# Mutating a minibinder against the sarcosine oxidase gamma subunit

The starting design was a 72-residue minibinder that met its target, the gamma subunit of sarcosine oxidase from Rhodobacterales, with four strands and a helix.

Target sequence: MHDLAPLTALGATTPRCDTIGTITIAENPDVALASVAARRGQSAPCAAALAAWLDAPAPGIAEHSGTHMAAFWLGPDMWMLEAPFATREGMAQDLAQRLKGMASVTEQTDAWARFDLSGDGLADMLARLTNLDLATLPQRFARRTVMEHVGCYLLRRDAGYSIYGPRSSAGSLHHALRLAAGAL

Starting binder sequence: RKRRRIYGRAKDSGLKYVLRVPEDISEKDLEDVLDKVEEIARSYKEEDLENLINNEIEFRVGGKPYRAFFYE

Here is the predicted structure of the unmutated complex.
Amino acid sequence: MHDLAPLTALGATTPRCDTIGTITIAENPDVALASVAARRGQSAPCAAALAAWLDAPAPGIAEHSGTHMAAFWLGPDMWMLEAPFATREGMAQDLAQRLKGMASVTEQTDAWARFDLSGDGLADMLARLTNLDLATLPQRFARRTVMEHVGCYLLRRDAGYSIYGPRSSAGSLHHALRLAAGAL
Amino acid sequence: RKRRRIYGRAKDSGLKYVLRVPEDISEKDLEDVLDKVEEIARSYKEEDLENLINNEIEFRVGGKPYRAFFYE
Repeated sequence: MHDLAPLTALGATTPRCDTIGTITIAENPDVALASVAARRGQSAPCAAALAAWLDAPAPGIAEHSGTHMAAFWLGPDMWMLEAPFATREGMAQDLAQRLKGMASVTEQTDAWARFDLSGDGLADMLARLTNLDLATLPQRFARRTVMEHVGCYLLRRDAGYSIYGPRSSAGSLHHALRLAAGAL
Repeated sequence: RKRRRIYGRAKDSGLKYVLRVPEDISEKDLEDVLDKVEEIARSYKEEDLENLINNEIEFRVGGKPYRAFFYE
């Protein structure tokens, strides 16, 4: 008999959603992820194919682009693609076929945990966690940072922020987020 | 072909995993896949565990492909 439970990255049966003061911290497991690394000499064709996939420009340096089909910059010629898990669970396979010869595509969905932050006071909360100077960054920035020893990506969204951390560190990252929100 | 995630913990090693299976997988096939996941988790020596942990493993059961992501 196998010990099965429908657990999220935080070990709960449903995604966690915490409201602390004016801030909401929501675990979001409903995202399919795939990383794309353009092959040598294929940067331009790869970026063009990604723009078609997104129906939006490929992300600029340290920025994100798109909406339901979205992407953020990971580094030179490297992007993370985002889409709804419910409809795009097979996205990495689809991208690998679409980008054949142009890029390496790696399935990333289960390697990461995502938290979405909303409410008032997010800049003050995040100032407790990251060295990034949020006021100087572009509206749609996507930057690598460290929060309490957890390497993660911080994205500014239209109505808040998203944070991606390694799945194995989801508990530690979530704890740090709660403490920072509670210290406001 | 839609897939769903199943979360579990390997019995002997205690490693957590996320397993991707077709939504319509039969109970019989699921048991066979879960047995394979346990075998994979058991088969890694201590020196090879870092190749398993924080990695997605693709494997086959009955000729069909499956994926599991193992973590601590």

All structures and effects here were computed, not measured, with each effect reflecting how a model rated the predicted interface.

Binder R5 on strand 1 and R20 on strand 2 faced an acidic patch made of target E89, E107 and D110. Binder Y7 lay along the target's N-terminal loop, while E31, L34 and D35 on helix 1 gathered around target H2. Binder V18, F69 and Y71 rested against target R167 and nearby residues. Each variant was made from, and compared with, the best design so far, called the template.

## I6L

I6L was predicted to be neutral. On strand 1, isoleucine had only grazed target L4, whereas leucine packed against it. The closer hydrophobic contact brought no evident advantage, and the mutation was not kept.

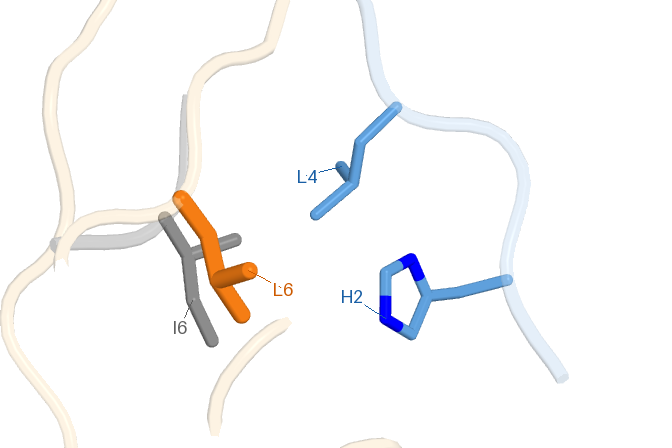
I6L beside target H2 and L4, with the old side chain in gray, the new one in orange and target residues in blue. These views use one predicted model apiece and draw its polar contacts as dashes; the text counts only contacts that most of the models share.

## Y7P

The Y7P variant was predicted to bind worse. Binder Y7 had made a backbone-to-backbone hydrogen bond with target A5 and leaned on target P6, L7 and R167. The variant could not be placed reliably. Proline lacks an amide hydrogen and fits strands poorly, so it may have disturbed the backbone pairing.

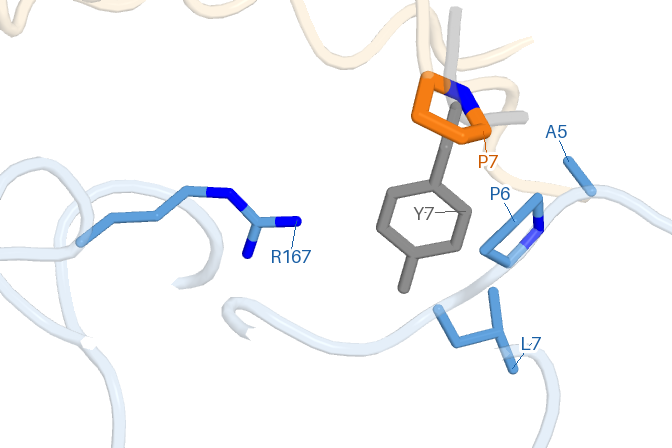
Y7P with target A5, P6, L7 and R167.

## E31D/F69L

With E31D/F69L, predicted binding was much weaker. Binder E31 had hydrogen-bonded to target H2, and F69 on strand 4 had covered target D110, A111 and R167. Aspartate has a shorter reach and leucine lacks a flat ring, so either could have loosened the fit. The variant's position was uncertain, and the two effects could not be separated.

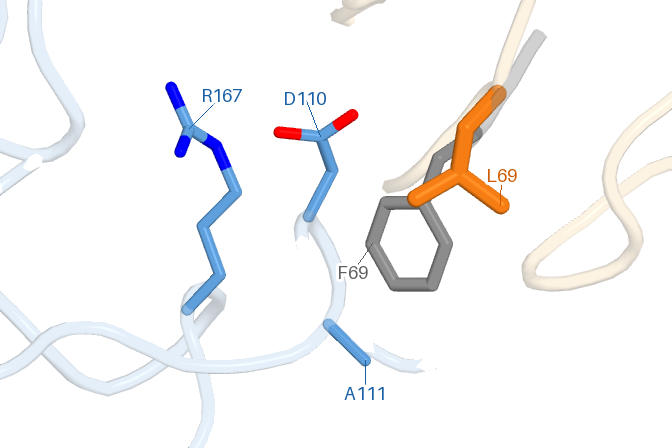
F69L with target D110, A111 and R167.

## R20A/E38F

The predicted effect of R20A/E38F was strongly negative. Binder R20 had formed salt bridges with target E89, E107 and D110, hydrogen-bonded to target T109 and lain against target F85. Binder E38 on helix 1 had merely brushed target H2. No dependable binding mode emerged. Losing the arginine seemed the likelier cause, though this pair did not isolate it.

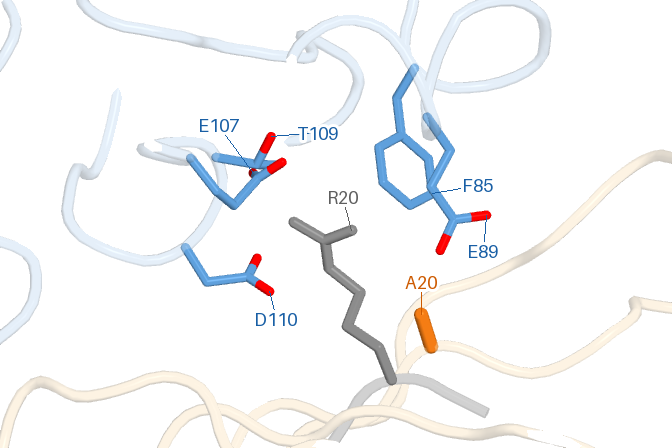
R20A with target F85, E89, E107, T109 and D110.

## R20L

R20L alone was predicted to be highly deleterious, and the modelled complex was unreliable. Leucine retains some of arginine's hydrophobic bulk but cannot pair with carboxylates. The result suggested that this acidic part of the target needed the charge or reach of binder R20.

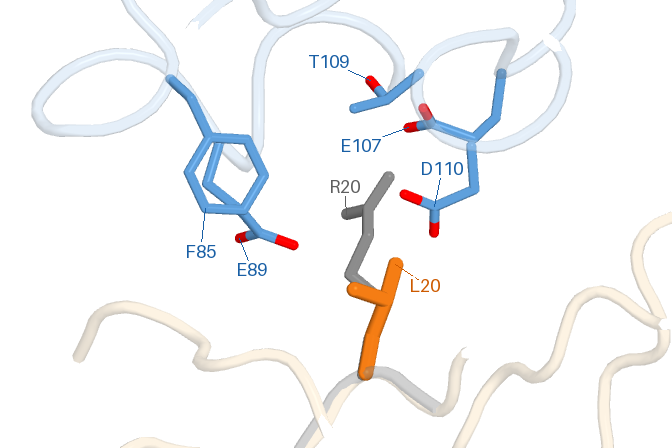
R20L laid onto the earlier design's pose, with target F85, E89, E107, T109 and D110.

## R5I

The R5I variant was predicted to bind far worse. Binder R5 had made a salt bridge with target D110, hydrogen-bonded to the backbone of target P29 and touched target F85. Isoleucine suits a strand, but its side chain can make neither polar interaction, which may explain why the variant found no convincing placement.

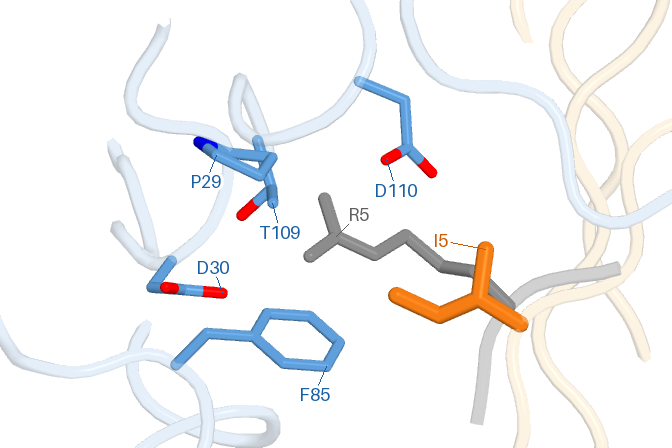
R5I laid onto the earlier design's pose, with target P29, D30, F85, T109 and D110.

## R5H

R5H had a large negative predicted effect and left the binding geometry unresolved. Histidine can form hydrogen bonds, but it is shorter than arginine and mostly uncharged at neutral pH. Like isoleucine, it probably could not link target D110 to the backbone of target P29.

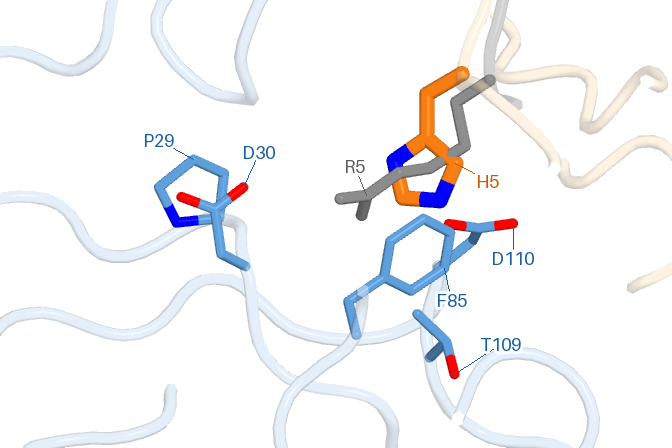
R5H with target P29, D30, F85, T109 and D110.

## L34A

With L34A, predicted binding was much stronger. On helix 1, leucine had contacted target H2 and L4, while alanine touched only H2. Target L4 now met binder Y17 on strand 2 and L30 on helix 1 instead. Removing bulk may have let the target's N-terminal loop settle between the helix and the sheet.

The gain came even though binder R20 stopped packing against target T109 and binder E56 sat near the similarly charged target D110. This variant became the template.

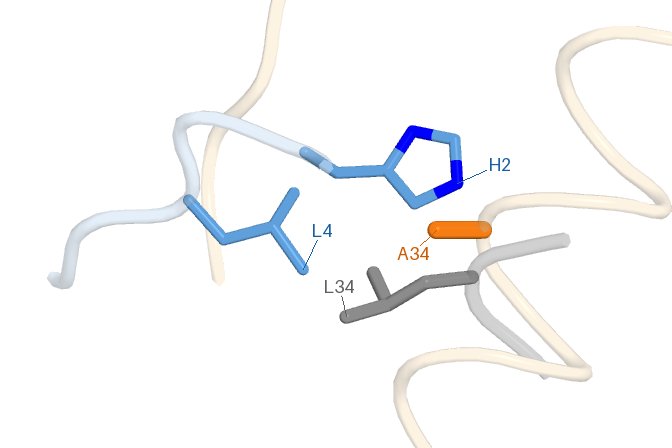
L34A with target H2 and L4.

## R5I/R20M

R5I/R20M was predicted to be strongly deleterious. In the template, binder R5 contacted target P29, F85 and D110, and binder R20 held its salt bridges to target E89, E107 and D110. The variant had no trustworthy pose. Methionine is long and flexible but uncharged, so the pair removed both arginine charges from the acidic patch. Any relief of repulsion between binder R5 and target R167 was apparently too small to compensate.

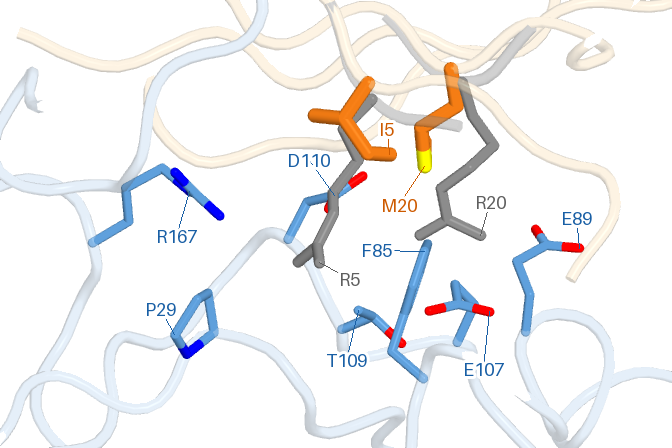
R5I/R20M laid onto the earlier design's pose, with target P29, F85, E89, E107, D110 and R167.

## L30F

The L30F variant was predicted to bind much worse. Phenylalanine lay against target L4, as leucine had. Elsewhere, binder K11 lost its hydrogen bond to the backbone of target M1, and binder R20 no longer packed against target E89. Binder R3 gained a salt bridge to target E89, and binder Y7 reached target T8 and A9. The larger ring may have displaced the N-terminal loop, but these mixed changes did not explain the size of the loss.

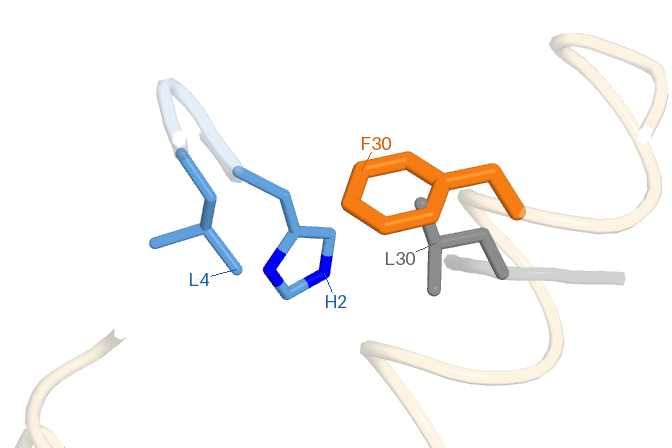
L30F with target H2 and L4.

## D35L/Y71Q

For D35L/Y71Q, predicted binding was far weaker. Binder D35 had hydrogen-bonded to target H2, and Y71 on strand 4 had rested on target R167 and S168. A leucine side chain cannot make that bond, and glutamine offers no aromatic face. With both changed and the complex poorly defined, neither could be singled out.

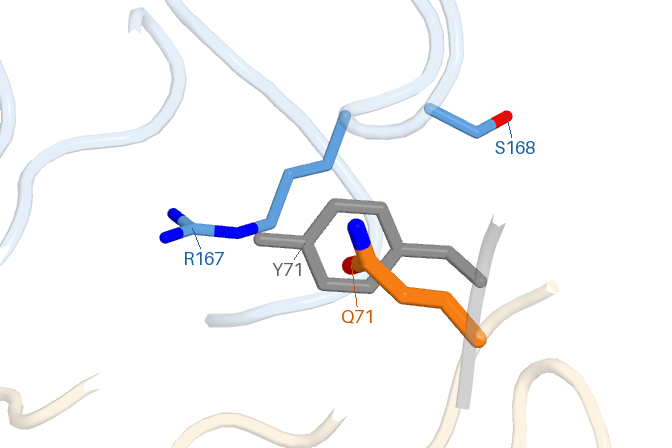
Y71Q with target R167 and S168.

## K2Y

The predicted effect of K2Y was negative. This binder loop residue exchanged a hydrogen bond to the backbone of target A86 for packing against target P6 and P15. Packing was also lost between binder R3 and target E89, and between binder R20 and target F85. Tyrosine may have drawn this end of the binder away from the edge of the acidic patch.

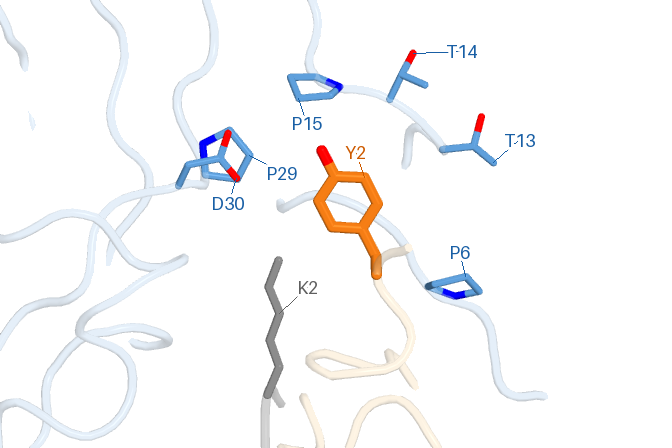
K2Y with the old binder laid onto the new pose, showing target P6, T13, T14, P15, P29 and D30.

## K11L/L30W

The K11L/L30W variant was predicted to bind far worse, and its placement was doubtful. Binder K11, in a loop, had hydrogen-bonded to the backbone of target M1, and binder L30 had touched target L4. Crowding by tryptophan would be consistent with L30F, although a cost from replacing the lysine could not be excluded.

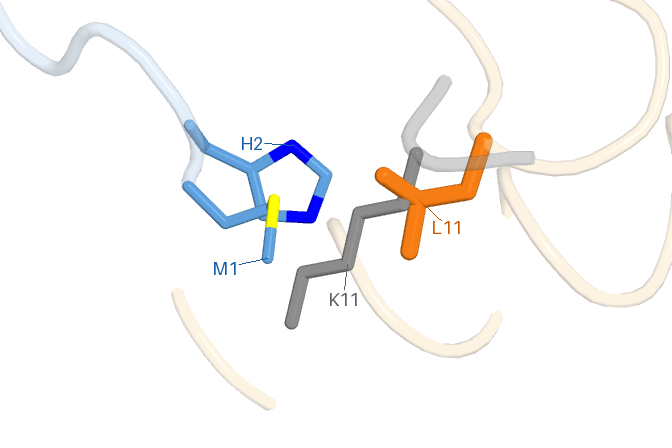
K11L with target M1 and H2.

## Y7I/F69Y

Y7I/F69Y was predicted to be beneficial. Binder I7 kept the backbone pairing with target A5 and the packing against target L7. It gave up tyrosine's contacts with target P6 and R167 and a hydrogen bond to the target L7 backbone. Binder Y69 covered target D110, A111 and R167, as phenylalanine had.

Beta-branched isoleucine may have steadied strand 1, or the added hydroxyl at position 69 may have suited its charged surroundings. The contacts did not account for the gain, and both mutations were carried into the new template.

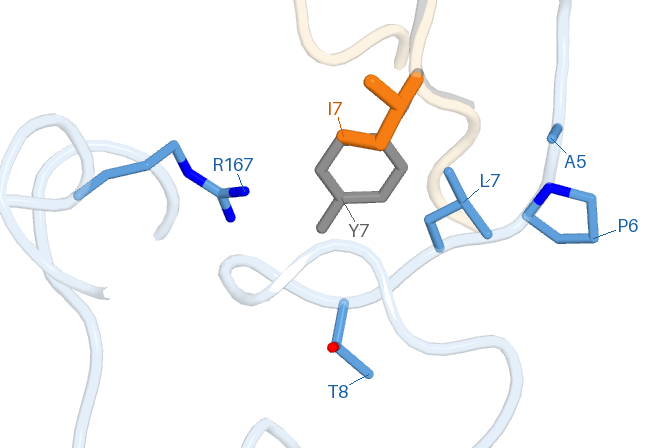
Y7I with target A5, P6, L7, T8 and R167.

## R3H/I7P

Predicted binding was weaker with R3H/I7P. On strand 1, binder H3 retained arginine's packing against target E89 and added hydrogen bonds to it. Binder P7 still touched target L7 but lost the backbone bond to target A5. Binder Y17 also parted from target L4, and binder R20 lost its salt bridge and packing with target E89. The broken backbone pairing fitted the explanation for Y7P, though histidine may also have contributed.

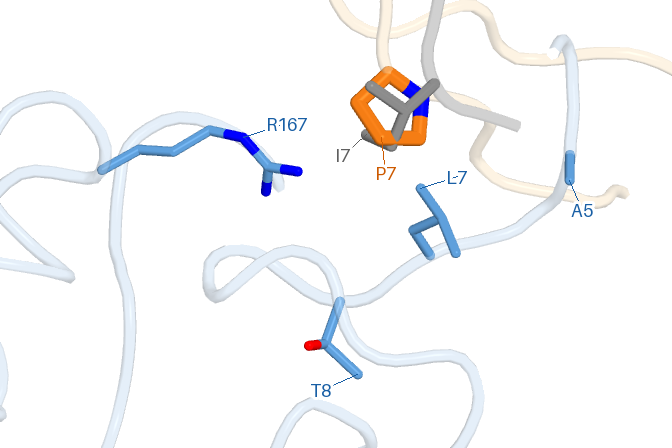
I7P with target A5, L7, T8 and R167.

## K11E

K11E left predicted binding essentially unchanged. Lysine's hydrogen bond to the backbone of target M1 disappeared, and glutamate found no consistent partner on the target. That bond at the tip of the target chain therefore seemed dispensable. The template was retained.

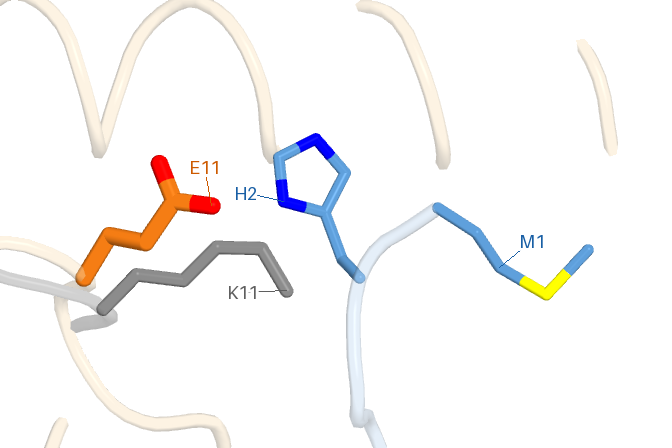
K11E with target M1 and H2.

## The final design: Y7I/L34A/F69Y

The best design overall carried Y7I/L34A/F69Y. It was predicted to bind far better than the starting design, and its interface was modelled with confidence.

Final binder sequence: RKRRRIIGRAKDSGLKYVLRVPEDISEKDLEDVADKVEEIARSYKEEDLENLINNEIEFRVGGKPYRAYFYE

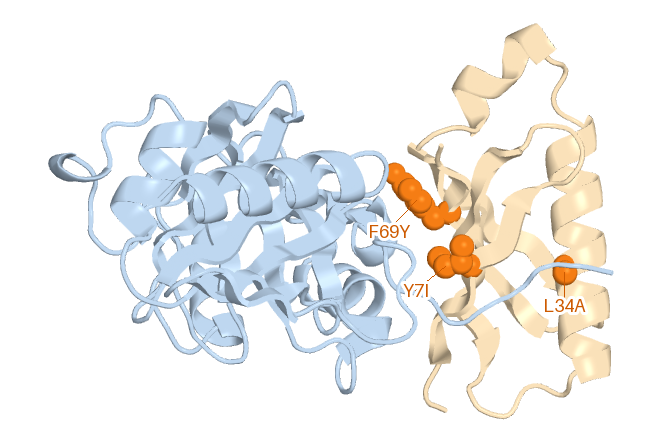
The whole final complex, with the target in pale blue, the binder in pale orange and side chains that differ from the start as orange spheres.

## What the predictions favored

At the acidic patch of target E89, E107 and D110, the predictions favored long, positively charged side chains, namely arginines at binder positions 5 and 20. Every replacement tried there came with a large predicted loss, although lysine was not tested.

Along the target's N-terminal loop, they favored backbone pairing and modest side chains. Binder position 7 was best served by a residue such as isoleucine that kept the backbone bond to target A5. Alanine at binder position 34 gave the largest predicted gain, with binder Y17 and L30 taking up the packing around target L4 and binder D35 hydrogen-bonding to target H2. Over target R167, aromatic rings at binder positions 69 and 71 appeared preferable, although that evidence came only from paired mutations.

Binder positions 6 and 11 tolerated leucine and glutamate, respectively. The binder changes to avoid, by these predictions, were uncharged residues at 5 or 20, proline at 7, a bulky aromatic at 30 and tyrosine at 2.